A phenylalanine, flanked by leucines and a methionine and edged with acidic side chains, marks the binding site on this target, an Hpt domain-containing protein from Victivallis.

Target sequence: MKEMIVAYIRDNMGLDEEFAGELIDDYRSTITEYIGKAHAAIEASDAAEMRRIGHTIKGFSANIGAEPVRVLGLKLQEAGEAGDVAAGSGLVEEIEGAISAL

Starting design, an 89-residue minibinder: NEEIDEIMEEVDEIDEEVDEIEEEGNEDVAGQIWLLKRILRYLRRKLRELRRHVVSEEEAERRLRVLRRILRVAKIYMAEIREELAEAQ

Backbone model:
């Protein structure tokens, strides 16, 4: 996924690997924060908050070309819209796995 | 140099507008603001580095061309944010 993000940044922004590395570090930190919030929302059975977190993860991921995480964020958003908090745990674990590969 | 100061002023103007938008708390553009602020932060750092280091005039011009391109990218993202806010209205 890292190489995909670097290519996206180069192709869409014209920015170099130094910037991409810094952006990826900030992105990983930001998504990790939202993973924690997602766990809390799931424990509280807060589908509305899970939806909001999914939307946020999707948006941040789209901005840097992190397509696998964008898709997972959209799924988390959709599960929250459906009130399906139970589906959220697996999705958050997939997001965490994708972030750890950065 | 005078070109560094000009670019820095343009960065400052964009930063002010971004800060005003961020204060409004619009979640639809939060990720775009986040990205734009990182671009602006990077651009400021590169401008300060260029100001602090003694380099040839040729190298300075080359670096300034790169920094102006980055400024153009920042302006494009600012325009996209404005467009998104207009659509949300």
């Amino acid at each position: 996924m890292k190489e995909m993000i670097v290519a996206y940044i180069r192709d869409n922004m014209g920015l170099d690997e130094e910037f991409a590395g810094e952006l990826i570090d900030d992105y990983r930190s930001t998504i990790t924060e939202y993973i924690g919030k997602a766990h809390a929302a799931i424990e509280a059975s807060d589908a509305a908050e899970m939806r909001r977190i999914g939307h946020t993860i999707k948006g941040f991921s789209a901005n840097i070309g992190a397509e696998p995480v964008r898709v997972l964020g959209l799924k988390l958003q959709e599960a929250g819209e459906a009130g399906d908090v139970a589906a959220g745990s697996g999705l958050v674990e997939e997001i965490e796995g994708a972030i750890s590969a950065l | 140099n005078e070109e560094i100061d000009e670019i820095m002023e343009e960065v400052d103007e964009i930063d002010e507008e971004v800060d005003e938008i961020e204060e409004e708390g619009n979640e639809d553009v939060a990720g775009q603001i986040w990205l734009l602020k990182r671009i602006l932060r990077y651009l400021r750092r590169k401008l300060r580095e260029l100001r602090r280091h003694v380099v040839s005039e040729e190298e300075a011009e080359r670096r300034l061309r790169v920094l102006r391109r980055i400024l153009r990218v920042a302006k494009i993202y600012m325009a996209e944010i404005r467009e998104e806010l207009a659509e949300a209205q």

All structures and binding outcomes here are computed, not measured. The binder lays helix 2 across that phenylalanine, the target's Phe19, with helix 3 alongside. Each variant carries binder mutations made on the parent, the best design so far.

## Variant 1

Q: Do Q32E and I70A give the target a stronger partner than the starting design?

A: No, a weaker one is predicted, and neither is kept. On binder helix 3, Ala70 still meets the target's Leu15, but probably covers it less well than isoleucine. Binder position 32 only grazes the target's Asn63 either way.

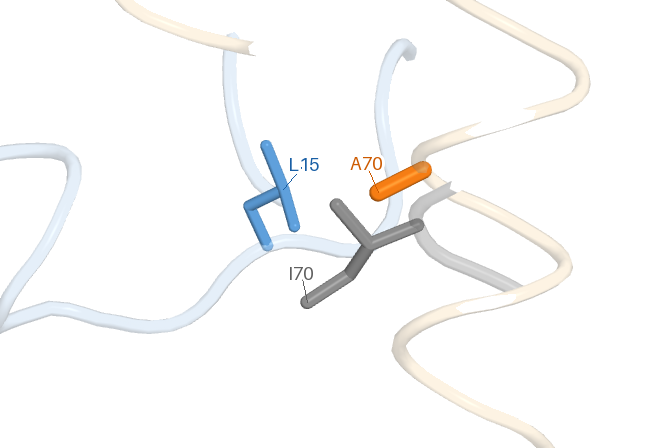
I70A beside the target's Leu15, with the old side chain gray, the new one orange and the target residue blue. Each close-up shows one of several predicted models, with close polar atoms joined by dashes; some don't hold up in repeat predictions, and the text doesn't count them.

## Variant 2

Q: How do R38V and R41E change binding?

A: They sharply erode predicted binding, so the parent stays. Both helix 2 arginines form salt bridges with the target's Asp26. Valine keeps contact with the target's Phe19 and Leu23 but has no charge, and glutamate makes no lasting contact. Leaving Asp26 without positive partners is the likely cost.

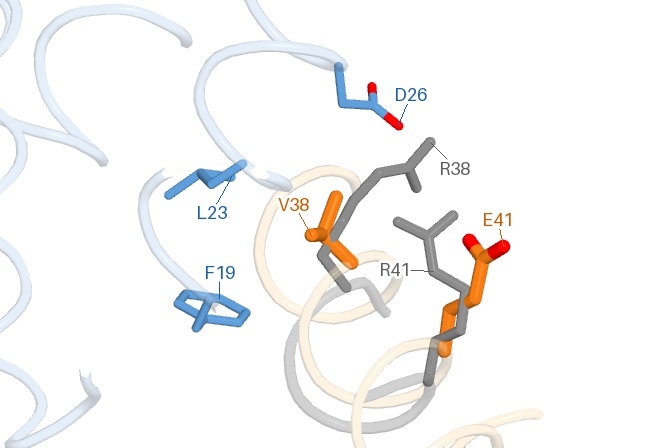
R38V and R41E with the target's Phe19, Leu23 and Asp26.

## Variant 3

Q: Should Y42D and Y77H go into affinity maturation?

A: No; they are expected to undermine binding severely. The binder's Tyr42 rests against the target's Leu15, Glu18 and Phe19 and hydrogen-bonds to Asp16 and Glu18. Aspartate retains only Phe19 and brings negative charge near the target's Glu22, probably causing repulsion. On binder helix 3, His77 also loosens contact with the target's Met13.

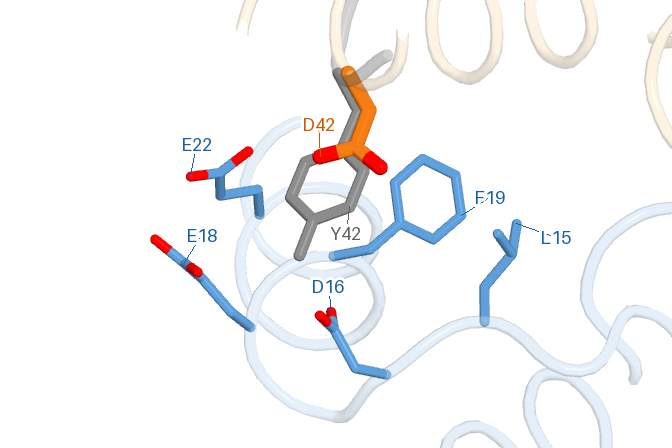
Y42D with the target's Leu15, Asp16, Glu18, Phe19 and Glu22.

## Variant 4

Q: Do I21A and V73L make the binder stick better?

A: Yes, predicted binding improves, and this becomes the parent. Binder Leu73 sits against the target's Met13, as valine does, and its extra carbon may fill the space better. Binder position 21, on helix 1, is off the interface, though neither mutation is tested alone. Elsewhere, binder Asp28 gains a hydrogen bond to the target's His55, while binder Tyr77 eases off Met13.

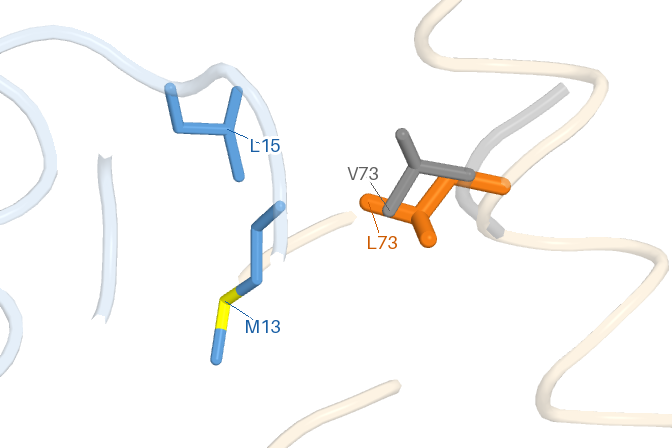
V73L with the target's Met13 and Leu15.

## Variant 5

Q: What do R41M and Y42L do to the strength of the complex?

A: They greatly weaken it in the model and are dropped. Methionine gives up the salt bridge to the target's Asp26. Leucine still meets the target's Phe19 but loses Leu15, Glu18 and the hydrogen bond to Asp16. Purely hydrophobic side chains seem ill suited to this acidic edge.

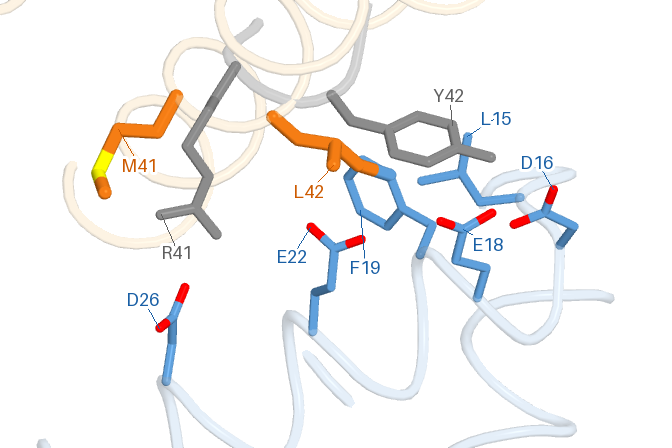
Y42L and R41M with the target's Leu15, Asp16, Glu18, Phe19 and Asp26.

## Variant 6

Q: Is the Q32M and R38L variant better, worse or the same as the parent?

A: Worse, by prediction, so the parent stands. Binder Leu38 lies against the target's Phe19, Leu23 and Asp26 but cannot form arginine's salt bridge. Binder Met32, like glutamine, only brushes the target's Asn63, which loses its hydrogen bond to the backbone of binder Gly31.

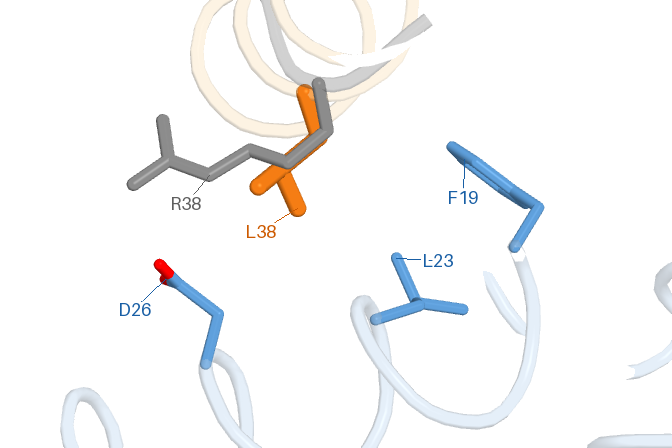
R38L with the target's Phe19, Leu23 and Asp26.

## Variant 7

Q: Do L35T and R38K give the target a stronger partner?

A: No, a much weaker one is predicted, and both are discarded. Lysine preserves arginine's packing and its salt bridge to the target's Asp26. The small, polar threonine loses leucine's hold on the target's Met13 and Leu23. That points toward binder position 35, although lysine may share the blame.

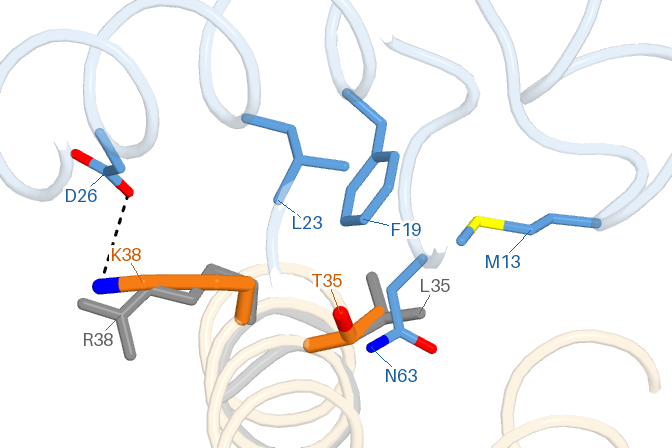
R38K and L35T with the target's Met13, Phe19, Leu23, Asp26 and Asn63.

## Variant 8

Q: How do R38L and L47A change binding?

A: They erode computed binding, and neither is kept. Binder position 47 has no stable target contact before or after. Binder Leu38 again lacks the salt bridge to the target's Asp26, and the surrounding shifts match variant 6, suggesting that their shared R38L is responsible.

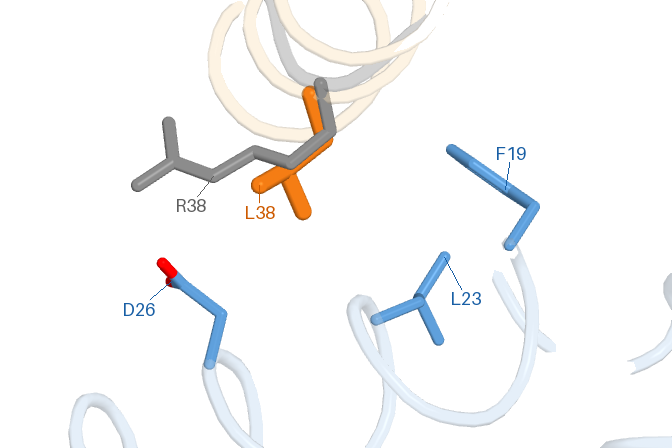
R38L beside the target's Phe19, Leu23 and Asp26.

## Variant 9

Q: Should W34M and Y42K be carried forward?

A: No; they are predicted to undermine binding badly. The variant cannot be placed reliably on the target, so its contacts are unknown. In the parent, binder Trp34 spans the target's Leu23, Asp26, Tyr27 and Phe60 and hydrogen-bonds to Thr30. Replacing it and binder Tyr42 with flexible chains plausibly removes the main aromatic anchors.

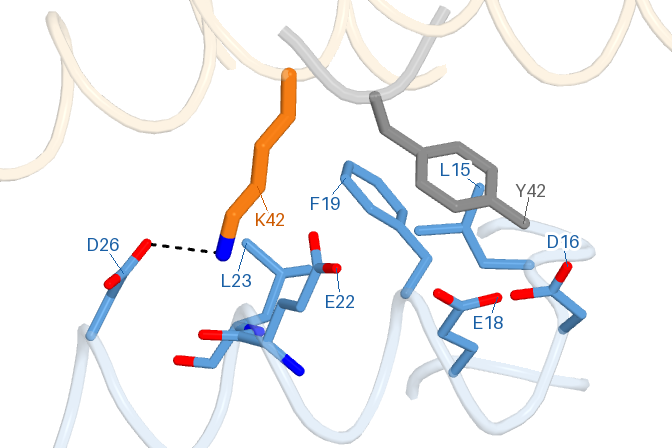
Y42K with target residues including Leu15, Asp16, Glu18 and Phe19.

## Variant 10

Q: Does the binder stick better with D28S and L35I?

A: No, modelled binding gets worse, and the parent remains. In the binder's loop, serine loses aspartate's hydrogen bond to the target's His55. Isoleucine still contacts the target's Met13 and Leu23, though its branching may fit differently. Either mutation could explain the decline.

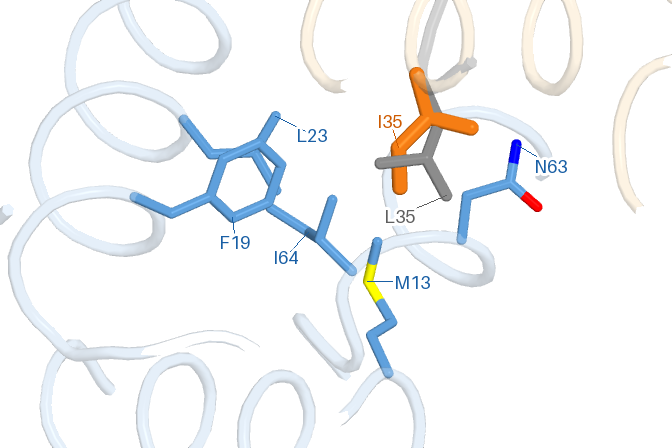
L35I with target residues including Met13, Leu23 and Asn63.

## Variant 11

Q: What do Y42R and R45L do to the strength of the complex?

A: They are computed to weaken it greatly and are left behind. Binder Arg42 touches the target's Phe19 and pairs with Glu22, but lacks tyrosine's contacts with Leu15, Asp16 and Glu18. Binder Leu45 forfeits salt bridges to the target's Glu18 and Glu22. The relocated charge apparently cannot repay these losses.

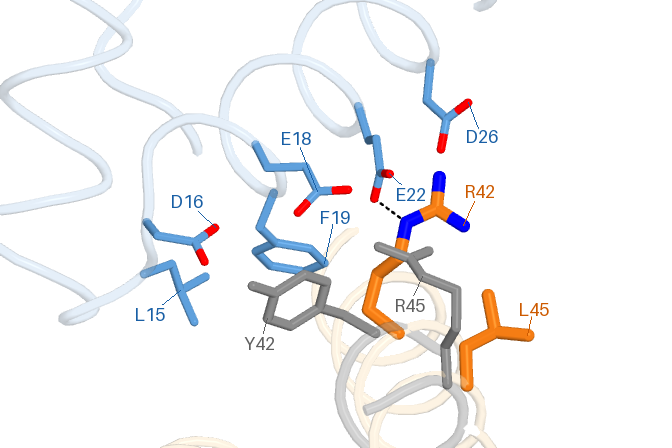
Y42R and R45L with the target's Leu15, Asp16, Glu18, Phe19 and Glu22.

## Variant 12

Q: Is the A30M and W34L variant better, worse or the same?

A: Far worse in the prediction, so the parent stays. No trustworthy binding arrangement emerges. Leucine probably cannot cover the broad surface under tryptophan, and it cannot hydrogen-bond to the target's Thr30. Methionine may also crowd the spot where binder Ala30 skims the target's Phe60.

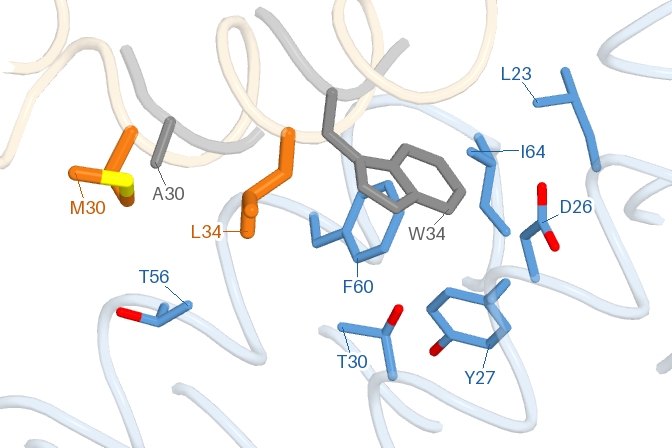
W34L and A30M with the target's Leu23, Asp26, Tyr27, Thr30 and Phe60.

## Variant 13

Q: Would D28A and L73Q give the target a stronger partner?

A: No, a weaker one is expected, and neither is adopted. Alanine removes the loop's hydrogen bond to the target's His55. Polar glutamine only grazes the target's Asn12 and Met13, where leucine nestles against the methionine. Both losses may contribute.

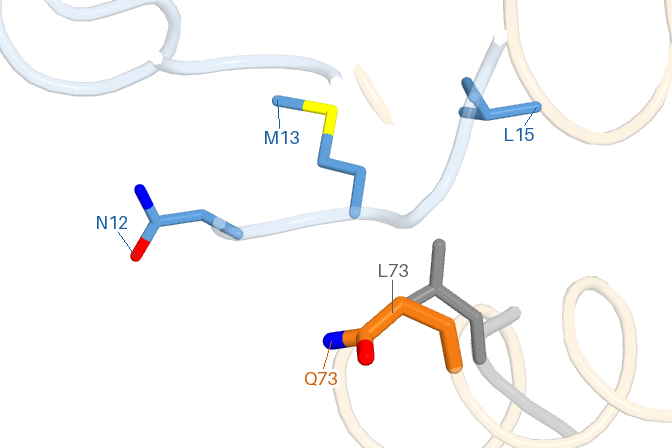
L73Q with the target's Asn12, Met13 and Leu15.

## Variant 14

Q: How do G25N and A60F change binding?

A: They boost predicted binding, and this becomes the parent. Neither binder position 25, in a loop, nor binder position 60, on helix 3, makes lasting contact with the target before or after. The contacts do not explain the gain.

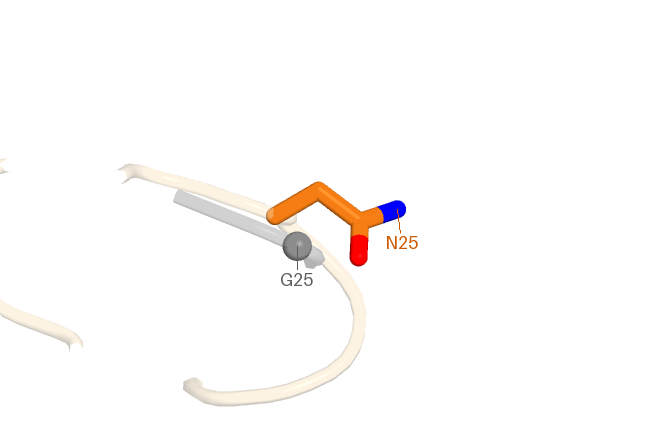
G25N, with no target residue near enough to draw.

## Variant 15

Q: Should I4P and Q32M go into affinity maturation?

A: Optional; predicted binding is about the same, and the parent is retained. Binder position 4, on helix 1, lies outside the interface, and methionine at binder position 32 touches the target's Asn63 as lightly as glutamine does.

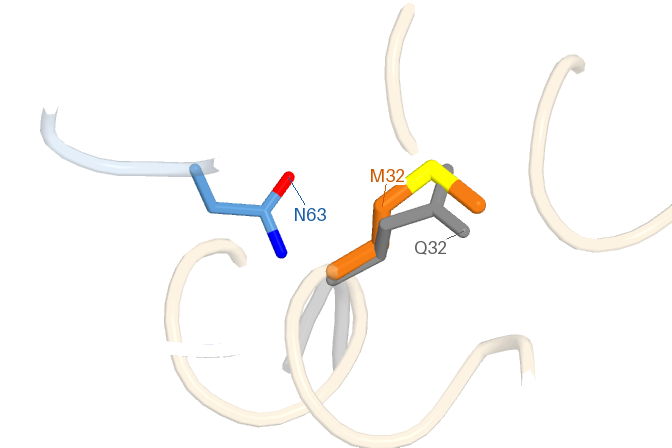
Q32M with the target's Asn63.

## Variant 16

Q: Do Y42I and Y77V make the binder stick better?

A: No, modelled binding is much worse, and both are dropped. Isoleucine contacts the target's Phe19, Glu22 and Leu23, but loses Leu15 and Glu18 and has no hydroxyl for Asp16. Binder Val77 gives up only a faint touch on the target's Met13, so position 42 is the likelier cause.

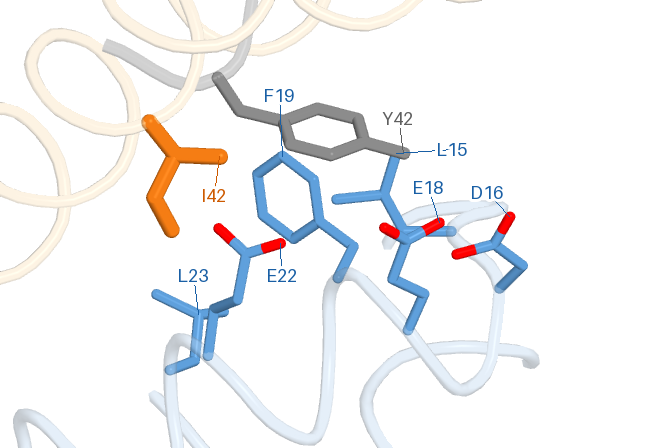
Y42I with the target's Leu15, Asp16, Glu18, Phe19, Glu22 and Leu23.

## Variant 17

Q: What do E16A and Q32M do to the strength of the complex?

A: Nothing notable is predicted, and the parent stays. Binder position 16, on helix 1, has no stable target contact, and binder Met32 again just brushes the target's Asn63.

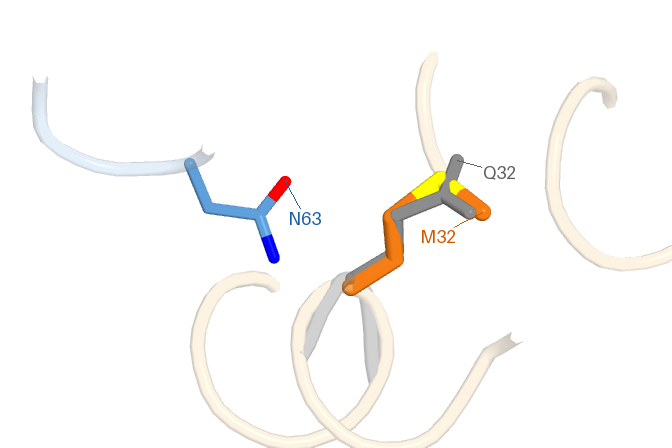
Q32M beside the target's Asn63.

## The resulting design

The best design is variant 14, which carries I21A, G25N, A60F and V73L and is predicted to bind better than the start, with a confidently modelled interface.

Final sequence: NEEIDEIMEEVDEIDEEVDEAEEENNEDVAGQIWLLKRILRYLRRKLRELRRHVVSEEEFERRLRVLRRILRLAKIYMAEIREELAEAQ

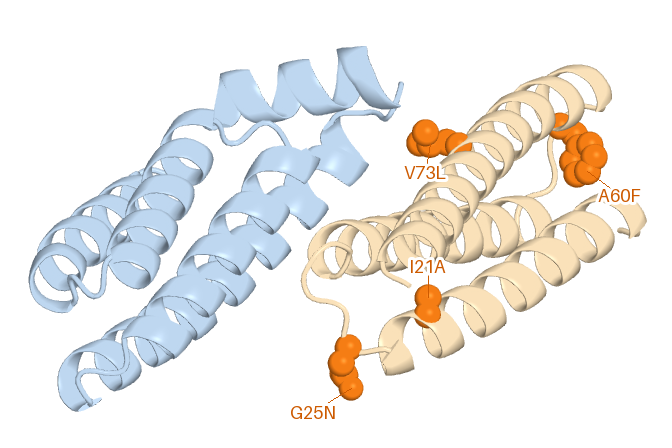
The whole final complex, with the target pale blue, the binder pale orange and side chains that differ from the start as orange spheres.

## What this target wants

The predictions favor a binder helix with aromatic anchors: Trp34 over the target's Leu23, Tyr27 and Phe60, and Tyr42 over the target's Leu15 and Phe19, hydrogen-bonded to Asp16. They also favor hydrophobic support, with binder Leu35 and Leu73 on the target's Met13 and binder Ile70 on its Leu15.

Around this core, they favor complementary charge: binder Arg38 and Arg41 for the target's Asp26, and binder Arg45 and Lys46 for its Glu18 and Glu22 patch. In the binder's loop, Glu27 and Asp28 meet the target's Arg51 and His55.

Since mutations come in pairs, individual roles remain inferences. Still, the predictions argue against replacing the anchors with nonaromatic residues, making the hydrophobic supports smaller or polar, removing the arginines or Asp28, and pointing acidic side chains at the target's acidic edge.